Student: The target is a CoA-binding domain-containing protein: MTTLDPIDQFLQGNVFAVVGASDNRQKYGNKVLMAYLKSGYRAIPVNPTADEIEGQVVYPNLSAIAEPVHGVSVITPPSVTEKVVREAIDLGIQHIWLQPGAESETAIRIAQEAGVEMLHSGPCLLVALALR

The starting nanobody, numbered sequentially along its chain, is: QVQLVESGGGLVQPGGSLRLSCAASGFTSDIAFIAWFRQAPGKEREGVSWLYLKTGSTTYVDSVKDRFTISRHNANNTVYLQMNMLKPEDTAIYYCAALVITINSRGIFAEWYWGQGTQVTVSS

Folding the sequences together gives this model.
């Protein structure tokens, strides 16, 4: 039985949405998407304008995803992060990971008030997966 | 000129200790993370420990938990890896790496910078 380390708990699911995914391989959102895929997870890119990223079908927002999503990795500017977190909570998503650069004090408070499990202010998916 | 310089490697007996140092210089953007990676002979590079500089938060791979400690010296911009209870399987080249995260109008970008490595050998 693995410990209840918050990162390990987040990664116990199999289906993740990557909000802020990009086809630009220099962007953090591309690196996060690829880290999930290389580690064997189902990762669904979310981007308002792209149709396909790294061979994956792209959805314009979380609400457009027709399957259950275990957790959301957020790689958006802080002002956008608040909106994404509200949408995730409204959809009943229980696991949210704000990547470095995406943190918003408002978004963190909203998740706390809703009882959502949120990783923020330190953990980074790239470092956690170590590109295994 | 961006530069990461590791030091403190060497030969040590099983059960011994070493302290590695990573000095970062020349960065114009704030470094988000300083991390230690290692690569044993014939193996792929793996993550060991990392430190989020903004908050001081630390993370460790399971194989080194309770034996290794990553820390920062506030005065020198130097990050350390204290390695205790060393085992032969800890033998590797240890690399310091810096992750720079840049936020601009075009989005969030991430880039890794690497040191040259320092050898740690745990052997009788």

Tutor: All structures and binding outcomes here are computed predictions, not measurements.

Student: What happens in the first trial, with the binder's Ile108 to Leu and Ala110 to Gly?

Tutor: Predicted binding is greatly reduced. In the starting CDR3 loop, Ile108 lies against the target's Tyr28, Ile75, Thr76 and Gly101, and Ala110 against its Tyr28 and Lys31. Their backbones hydrogen-bond to target Tyr28 and Gln26, respectively. The variant cannot be placed reliably. Glycine may loosen the loop, but neither mutation is tested alone.

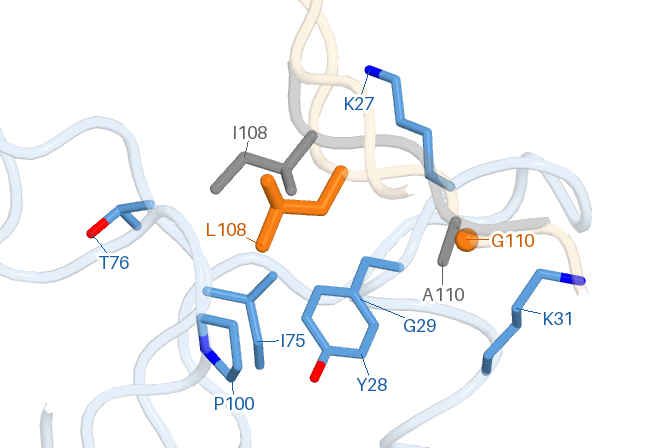
Ile108 to Leu and Ala110 to Gly, laid onto the earlier pose near target Tyr28, Lys31 and Ile75, with old side chains gray, new ones orange and target residues blue. In every panel, a dashed line is a polar contact in that particular model; only those that persist from model to model count as bonds in the text.

Student: What about Ile103 to Gln with Arg106 to Lys?

Tutor: This CDR3 pair is predicted to be neutral, so the starting design stays. Ile103 rests on target Gly101, which glutamine only grazes. Position 106 keeps its backbone hydrogen bond to target Lys27, and binder Val61 gains contact with target Leu131. Neither original side chain seems essential.

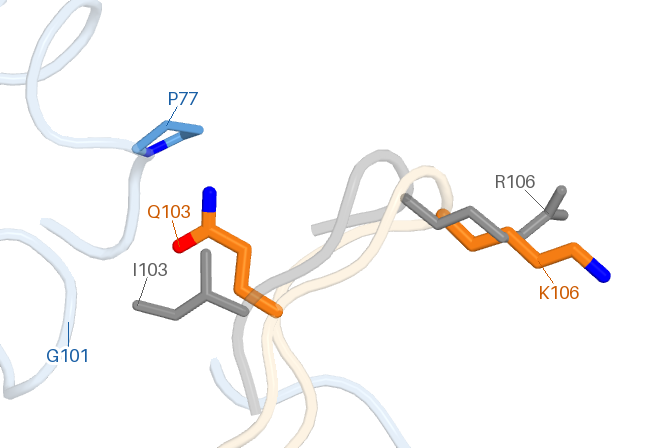
Ile103 to Gln and Arg106 to Lys, with target Pro77 and Gly101.

Student: And Ile108 to Leu with Phe109 to Tyr?

Tutor: That comes out ahead in the prediction and becomes the running best. Leu108 keeps isoleucine's contacts and also reaches target Pro77 and Ala102, while Tyr109 lies against target Gln26 and Lys27 as phenylalanine does. Binder Ala110 loses its bond to Gln26 and its packing against target Lys31. Either mutation could supply the gain. Since leucine is tolerated here, Gly110 looks the likelier problem in the first trial.

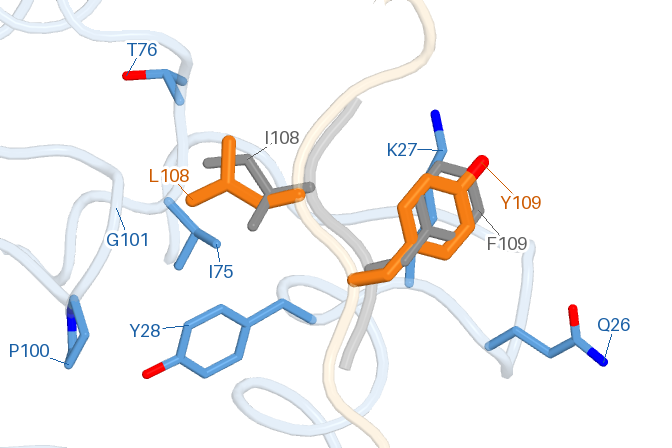
Ile108 to Leu and Phe109 to Tyr, with target Gln26, Lys27, Tyr28 and Ile75.

Student: How do Leu108 to His and Tyr109 to Ala fare?

Tutor: They are expected to reduce affinity sharply, and no dependable complex emerges. Histidine brings a polar ring to the patch around target Tyr28 and Ile75, while alanine removes the ring lying along target Gln26 and Lys27. Both could weaken the loop's hold.

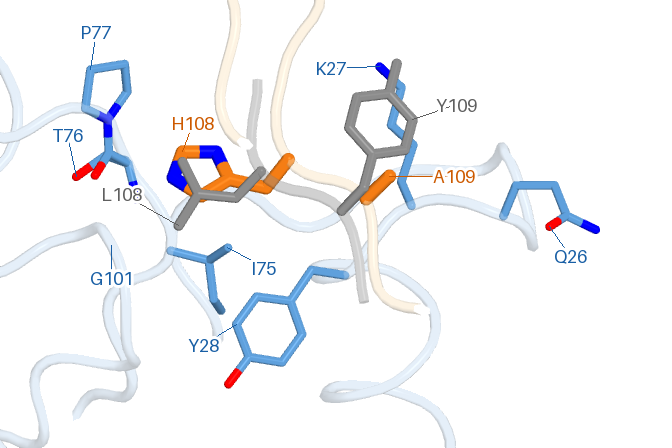
Leu108 to His and Tyr109 to Ala, with target Gln26, Lys27, Tyr28 and Ile75.

Student: What of Phe33 to Gln with Leu108 to Asp?

Tutor: The pair is predicted to be strongly deleterious. Phe33, in CDR1, covers target Pro100, Gly122, Cys124 and Val127. With no trustworthy pose, the reason is an inference: glutamine suits that largely nonpolar surface poorly, and burying aspartate's charge beside target Ile75 would be costly.

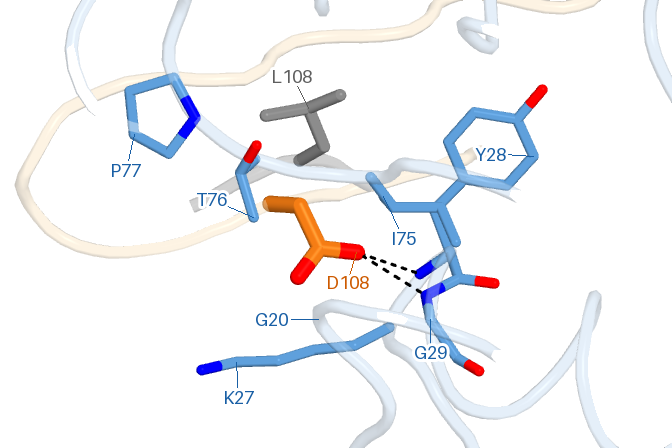
Leu108 to Asp, with target Tyr28, Ile75 and Thr76.

Student: Suppose the mutations are Leu99 to Val and Ile101 to Val?

Tutor: The variant falls far behind in the prediction, with its placement uncertain. In CDR3, Leu99 only brushes target Cys124, Leu126 and Val127, whereas Ile101 sits against target Tyr28 and Pro100. Each loses just one carbon, which suggests that close fit or support for the loop matters beyond being hydrophobic.

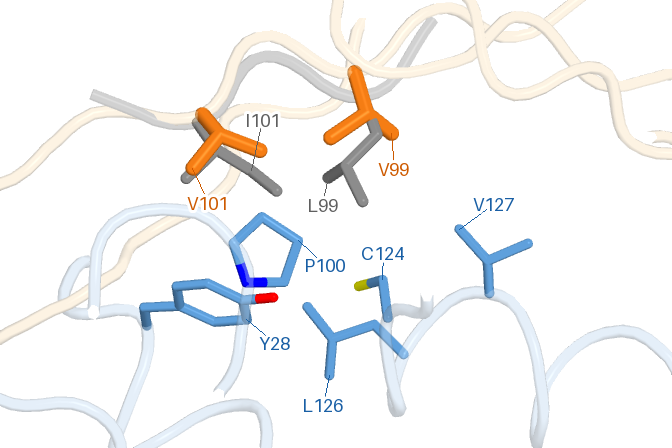
Leu99 to Val and Ile101 to Val, laid onto the earlier pose near target Tyr28, Pro100 and Val127.

Student: And Ile101 to Ala with Leu108 to Asn?

Tutor: Predicted binding drops steeply, again without a reliable pose. Both original residues touch target Tyr28, so shortening one and making the other polar probably strips nonpolar packing from that ring.

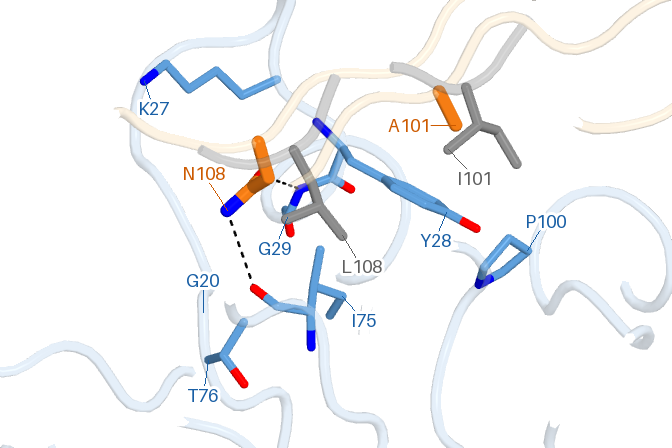
Ile101 to Ala and Leu108 to Asn, with target Tyr28, Ile75 and Pro100.

Student: What comes of Leu99 to Tyr with Leu108 to Ile?

Tutor: Affinity is expected to fall greatly, and there is no convincing pose to inspect. Isoleucine already fits at 108 in the starting design, so suspicion falls on Tyr99. Leucine there hardly reaches the target, but a bulky ring might crowd the interface or reshape CDR3.

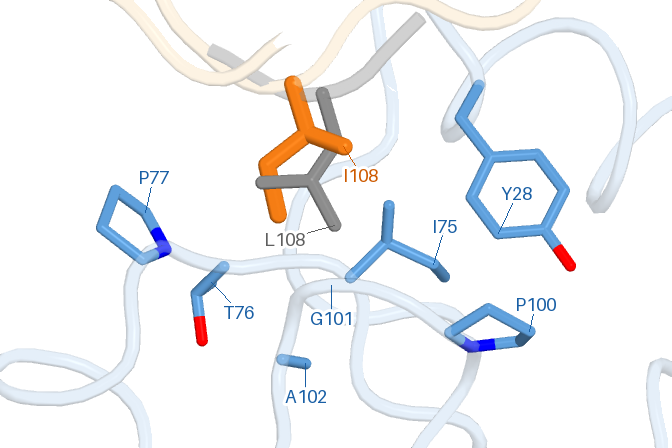
Leu108 to Ile, with target Tyr28, Ile75 and Thr76.

Student: How about Tyr52 to Asn and Thr59 to Leu, in CDR2?

Tutor: Predicted binding is essentially unchanged, and neither is kept. Tyr52 rests on target Ser121 and Gly122; asparagine instead hydrogen-bonds to the Gly122 backbone, while binder Thr55 gains a bond to Ser121. Either residue at 59 touches target Leu131. The new polar contacts may simply offset the lost ring.

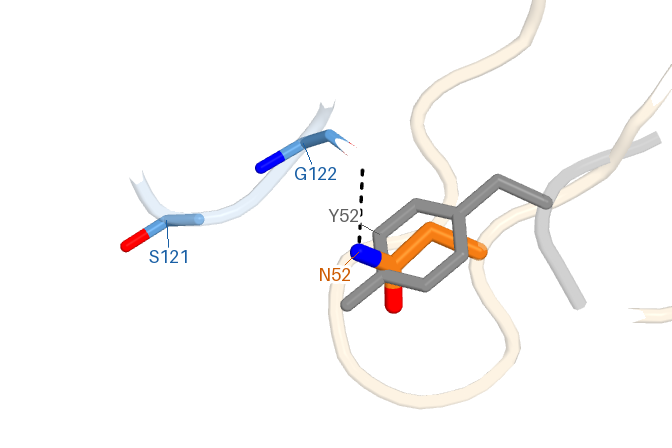
Tyr52 to Asn, with target Ser121 and Gly122.

Student: What do Trp50 to Phe and Leu108 to Val do?

Tutor: They are predicted to be beneficial, and both enter the running best. In CDR2, Phe50 keeps tryptophan's contacts with Val127 and Leu131 on a target helix and adds Ala130. Val108 holds target Tyr28, Ile75 and Thr76 but gives up Pro77, Gly101 and Ala102. Binder Ala110 regains its bond to target Gln26, while binder Trp112 leaves Val127. The smaller ring may fit the helix better, though its effect is not isolated.

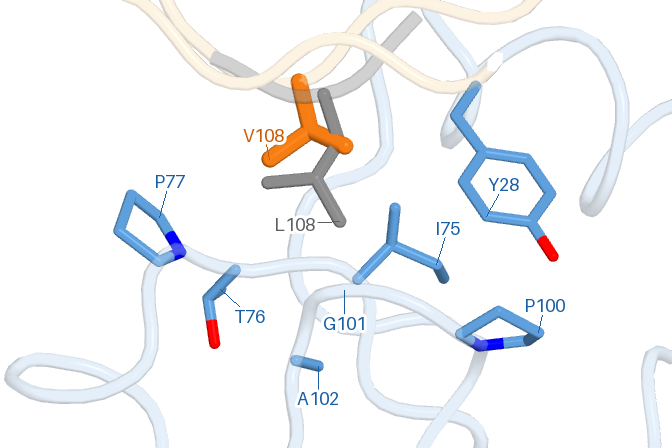
Leu108 to Val, with target Tyr28, Ile75, Thr76 and Pro77.

Student: And Phe33 to Tyr with Phe50 to Trp?

Tutor: That comes out far behind in the prediction. Tyr33 adds hydrogen bonds to the backbone of target Gly122 and Cys124 but loses Pro100, and Trp50 touches the same helix residues as phenylalanine. The contacts do not readily explain so large a drop. A buried hydroxyl must give up water, so new bonds need not bring a net gain.

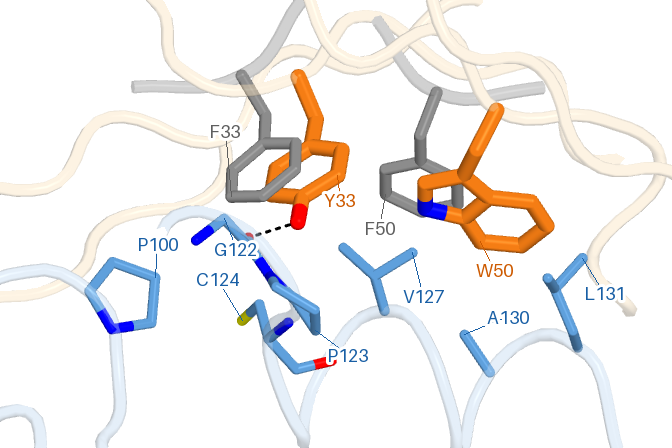
Phe33 to Tyr and Phe50 to Trp, with target Gly122, Cys124, Val127 and Leu131.

Student: What about Phe33 to Leu with Tyr109 to Gln?

Tutor: Modelled binding is much reduced, with no credible arrangement of the complex. One aromatic ring disappears from target Pro100, Cys124 and Val127, and another from Gln26 and Lys27. The replacements may lack the broad faces that suit these surfaces.

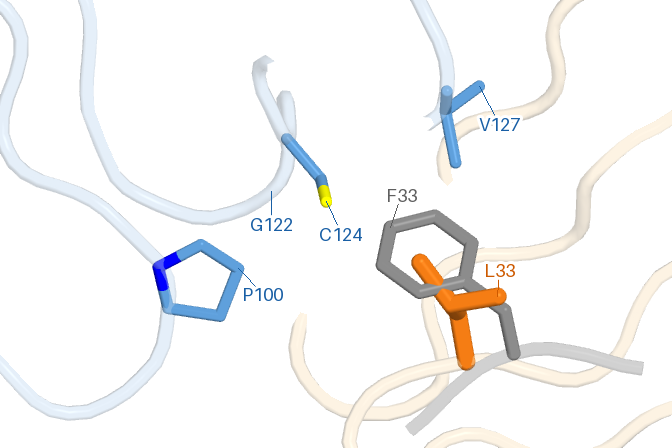
Phe33 to Leu, with target Pro100, Cys124 and Val127.

Student: How does Tyr52 to His with Val108 to Ile turn out?

Tutor: It is expected to enhance affinity and becomes the running best. Ile108 keeps valine's contacts and adds target Gly101 and Ala102. His52 only skims target Gly122, where tyrosine packs, and binder Phe33 loses target Pro100. Fuller packing at 108 is a plausible reason, but histidine may contribute.

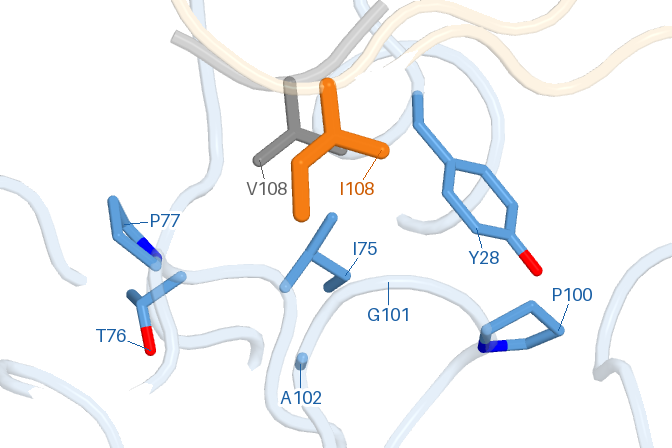
Val108 to Ile, with target Tyr28, Ile75, Gly101 and Ala102.

Student: And Phe50 to Leu with Ile101 to Thr?

Tutor: Together they are predicted to be highly deleterious. Leu50 retains target Val127 but loses Ala130 and Leu131. Thr101 loses target Tyr28 and scarcely meets Pro100, and binder Ala110 loses its bond to target Gln26. Smaller side chains appear to leave both patches underfilled.

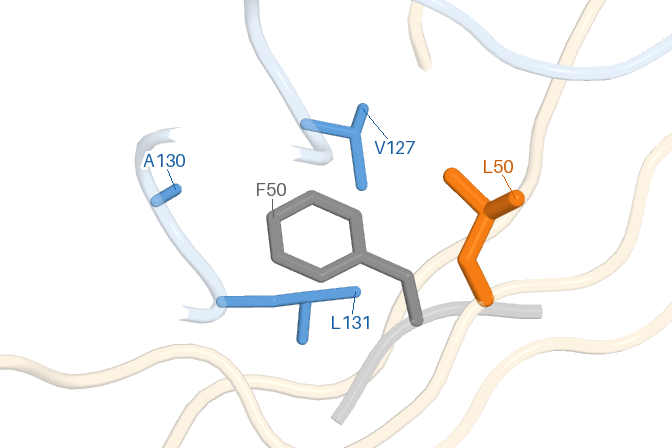
Phe50 to Leu, with target Val127, Ala130 and Leu131.

Student: What happens with Phe33 to Leu and Phe50 to Tyr?

Tutor: Predicted binding is far weaker. Leu33 still touches target Cys124 and Val127, but Tyr50 loses target Ala130, and binder Ile108 loses target Gly101. New contacts from binder His52, Thr59 and Trp112 do not compensate. The hydroxyl may suit the nonpolar helix poorly, or leucine may fill less space than position 33 needs.

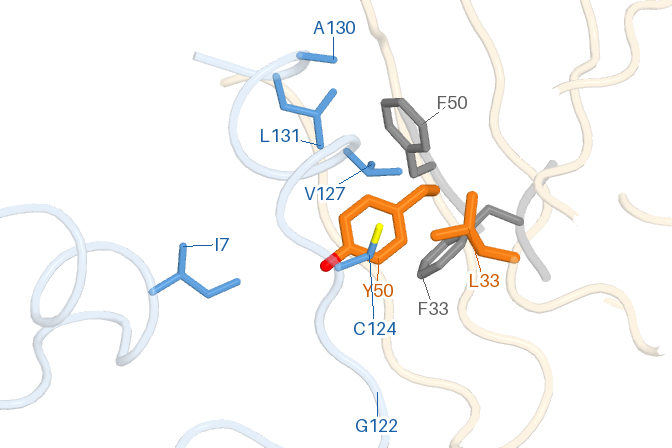
Phe33 to Leu and Phe50 to Tyr, with target Cys124, Val127, Ala130 and Leu131.

Student: What of Ile101 to Val with Ile108 to Gln?

Tutor: A large loss of affinity is expected. Val101 keeps target Tyr28 but loses Pro100. Gln108 preserves the backbone bond to Tyr28 yet no longer packs against it, or against target Gly101 and Ala102. Binder Ala110 also loses its bond to target Gln26. The backbone pairing at 108 seems insufficient without snug nonpolar packing around it.

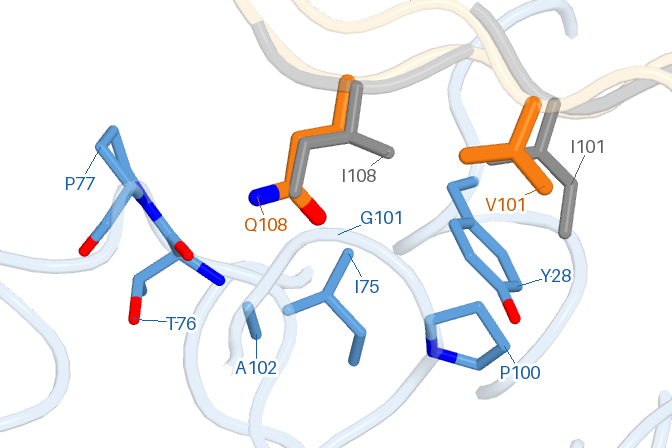
Ile101 to Val and Ile108 to Gln, with target Tyr28, Pro100, Gly101 and Ala102.

Student: How do Phe33 to Tyr and His52 to Asp compare?

Tutor: They come out behind the running best in the prediction. Tyr33 keeps target Cys124 and Val127 and bonds to the backbone of Gly122, which Asp52, like histidine, hardly touches. The contacts leave the loss unexplained, though in both trials with Tyr33, extra hydrogen bonding accompanies weaker predicted binding.

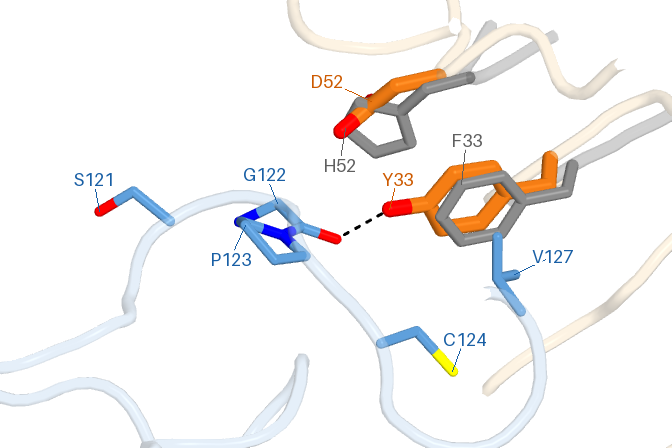
Phe33 to Tyr and His52 to Asp, with target Gly122, Cys124 and Val127.

Student: And Phe50 to Ile with Ala110 to Trp?

Tutor: Predicted binding is severely reduced, and the pose is unresolved. Isoleucine removes the ring from target Val127, Ala130 and Leu131. Tryptophan probably overfills alanine's place beside target Tyr28 and Lys31, which could disrupt the backbone bond to Gln26.

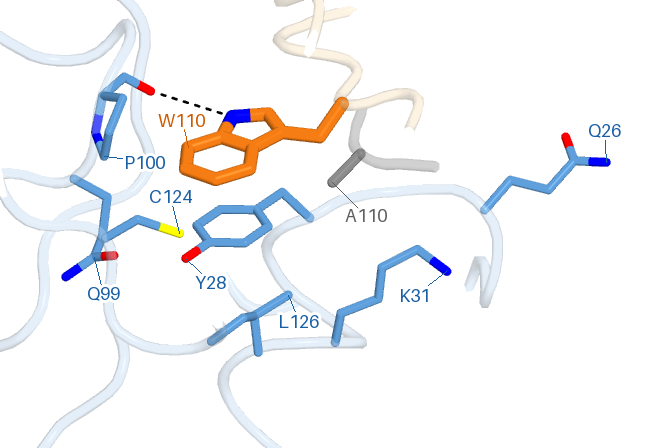
Ala110 to Trp, with target Gln26, Tyr28 and Lys31.

Student: Which design is best overall?

Tutor: The one from the trial of Tyr52 to His with Val108 to Ile: QVQLVESGGGLVQPGGSLRLSCAASGFTSDIAFIAWFRQAPGKEREGVSFLHLKTGSTTYVDSVKDRFTISRHNANNTVYLQMNMLKPEDTAIYYCAALVITINSRGIYAEWYWGQGTQVTVSS

Relative to the start, it carries Trp50 to Phe, Tyr52 to His and Phe109 to Tyr, with position 108 back at isoleucine. Its predicted binding is far better, and its interface is modelled with confidence.

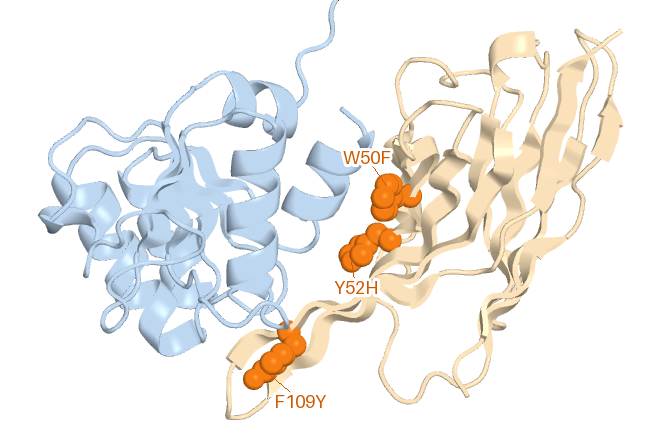
The final complex, with the target pale blue, the binder pale orange and side chains that differ from the start as orange spheres.

Student: So what does this target want from a binder?

Tutor: The predictions favor close nonpolar packing on two patches. Around target Tyr28, Ile75 and Pro100, they favor the binder's Ile101 and a branched aliphatic residue at 108, beside an aromatic ring at 109 and a small alanine at 110. Backbone hydrogen bonds from binder positions 106, 108 and 110 fasten CDR3 to target Gln26 through Tyr28.

Along target Cys124, Val127, Ala130 and Leu131, they favor phenylalanine at binder positions 33 and 50, supported by framework Phe37, Gly47 and Val61. Binder positions 52, 59, 103 and 106 accept some variation.

Because the mutations come in pairs, individual preferences remain inferences. Still, the predictions argue against polar residues at 108, smaller ones at 101, glycine or great bulk at 110, valine or tyrosine at 99, losing the rings at 33, 50 or 109, and adding a hydroxyl at 33 or 50.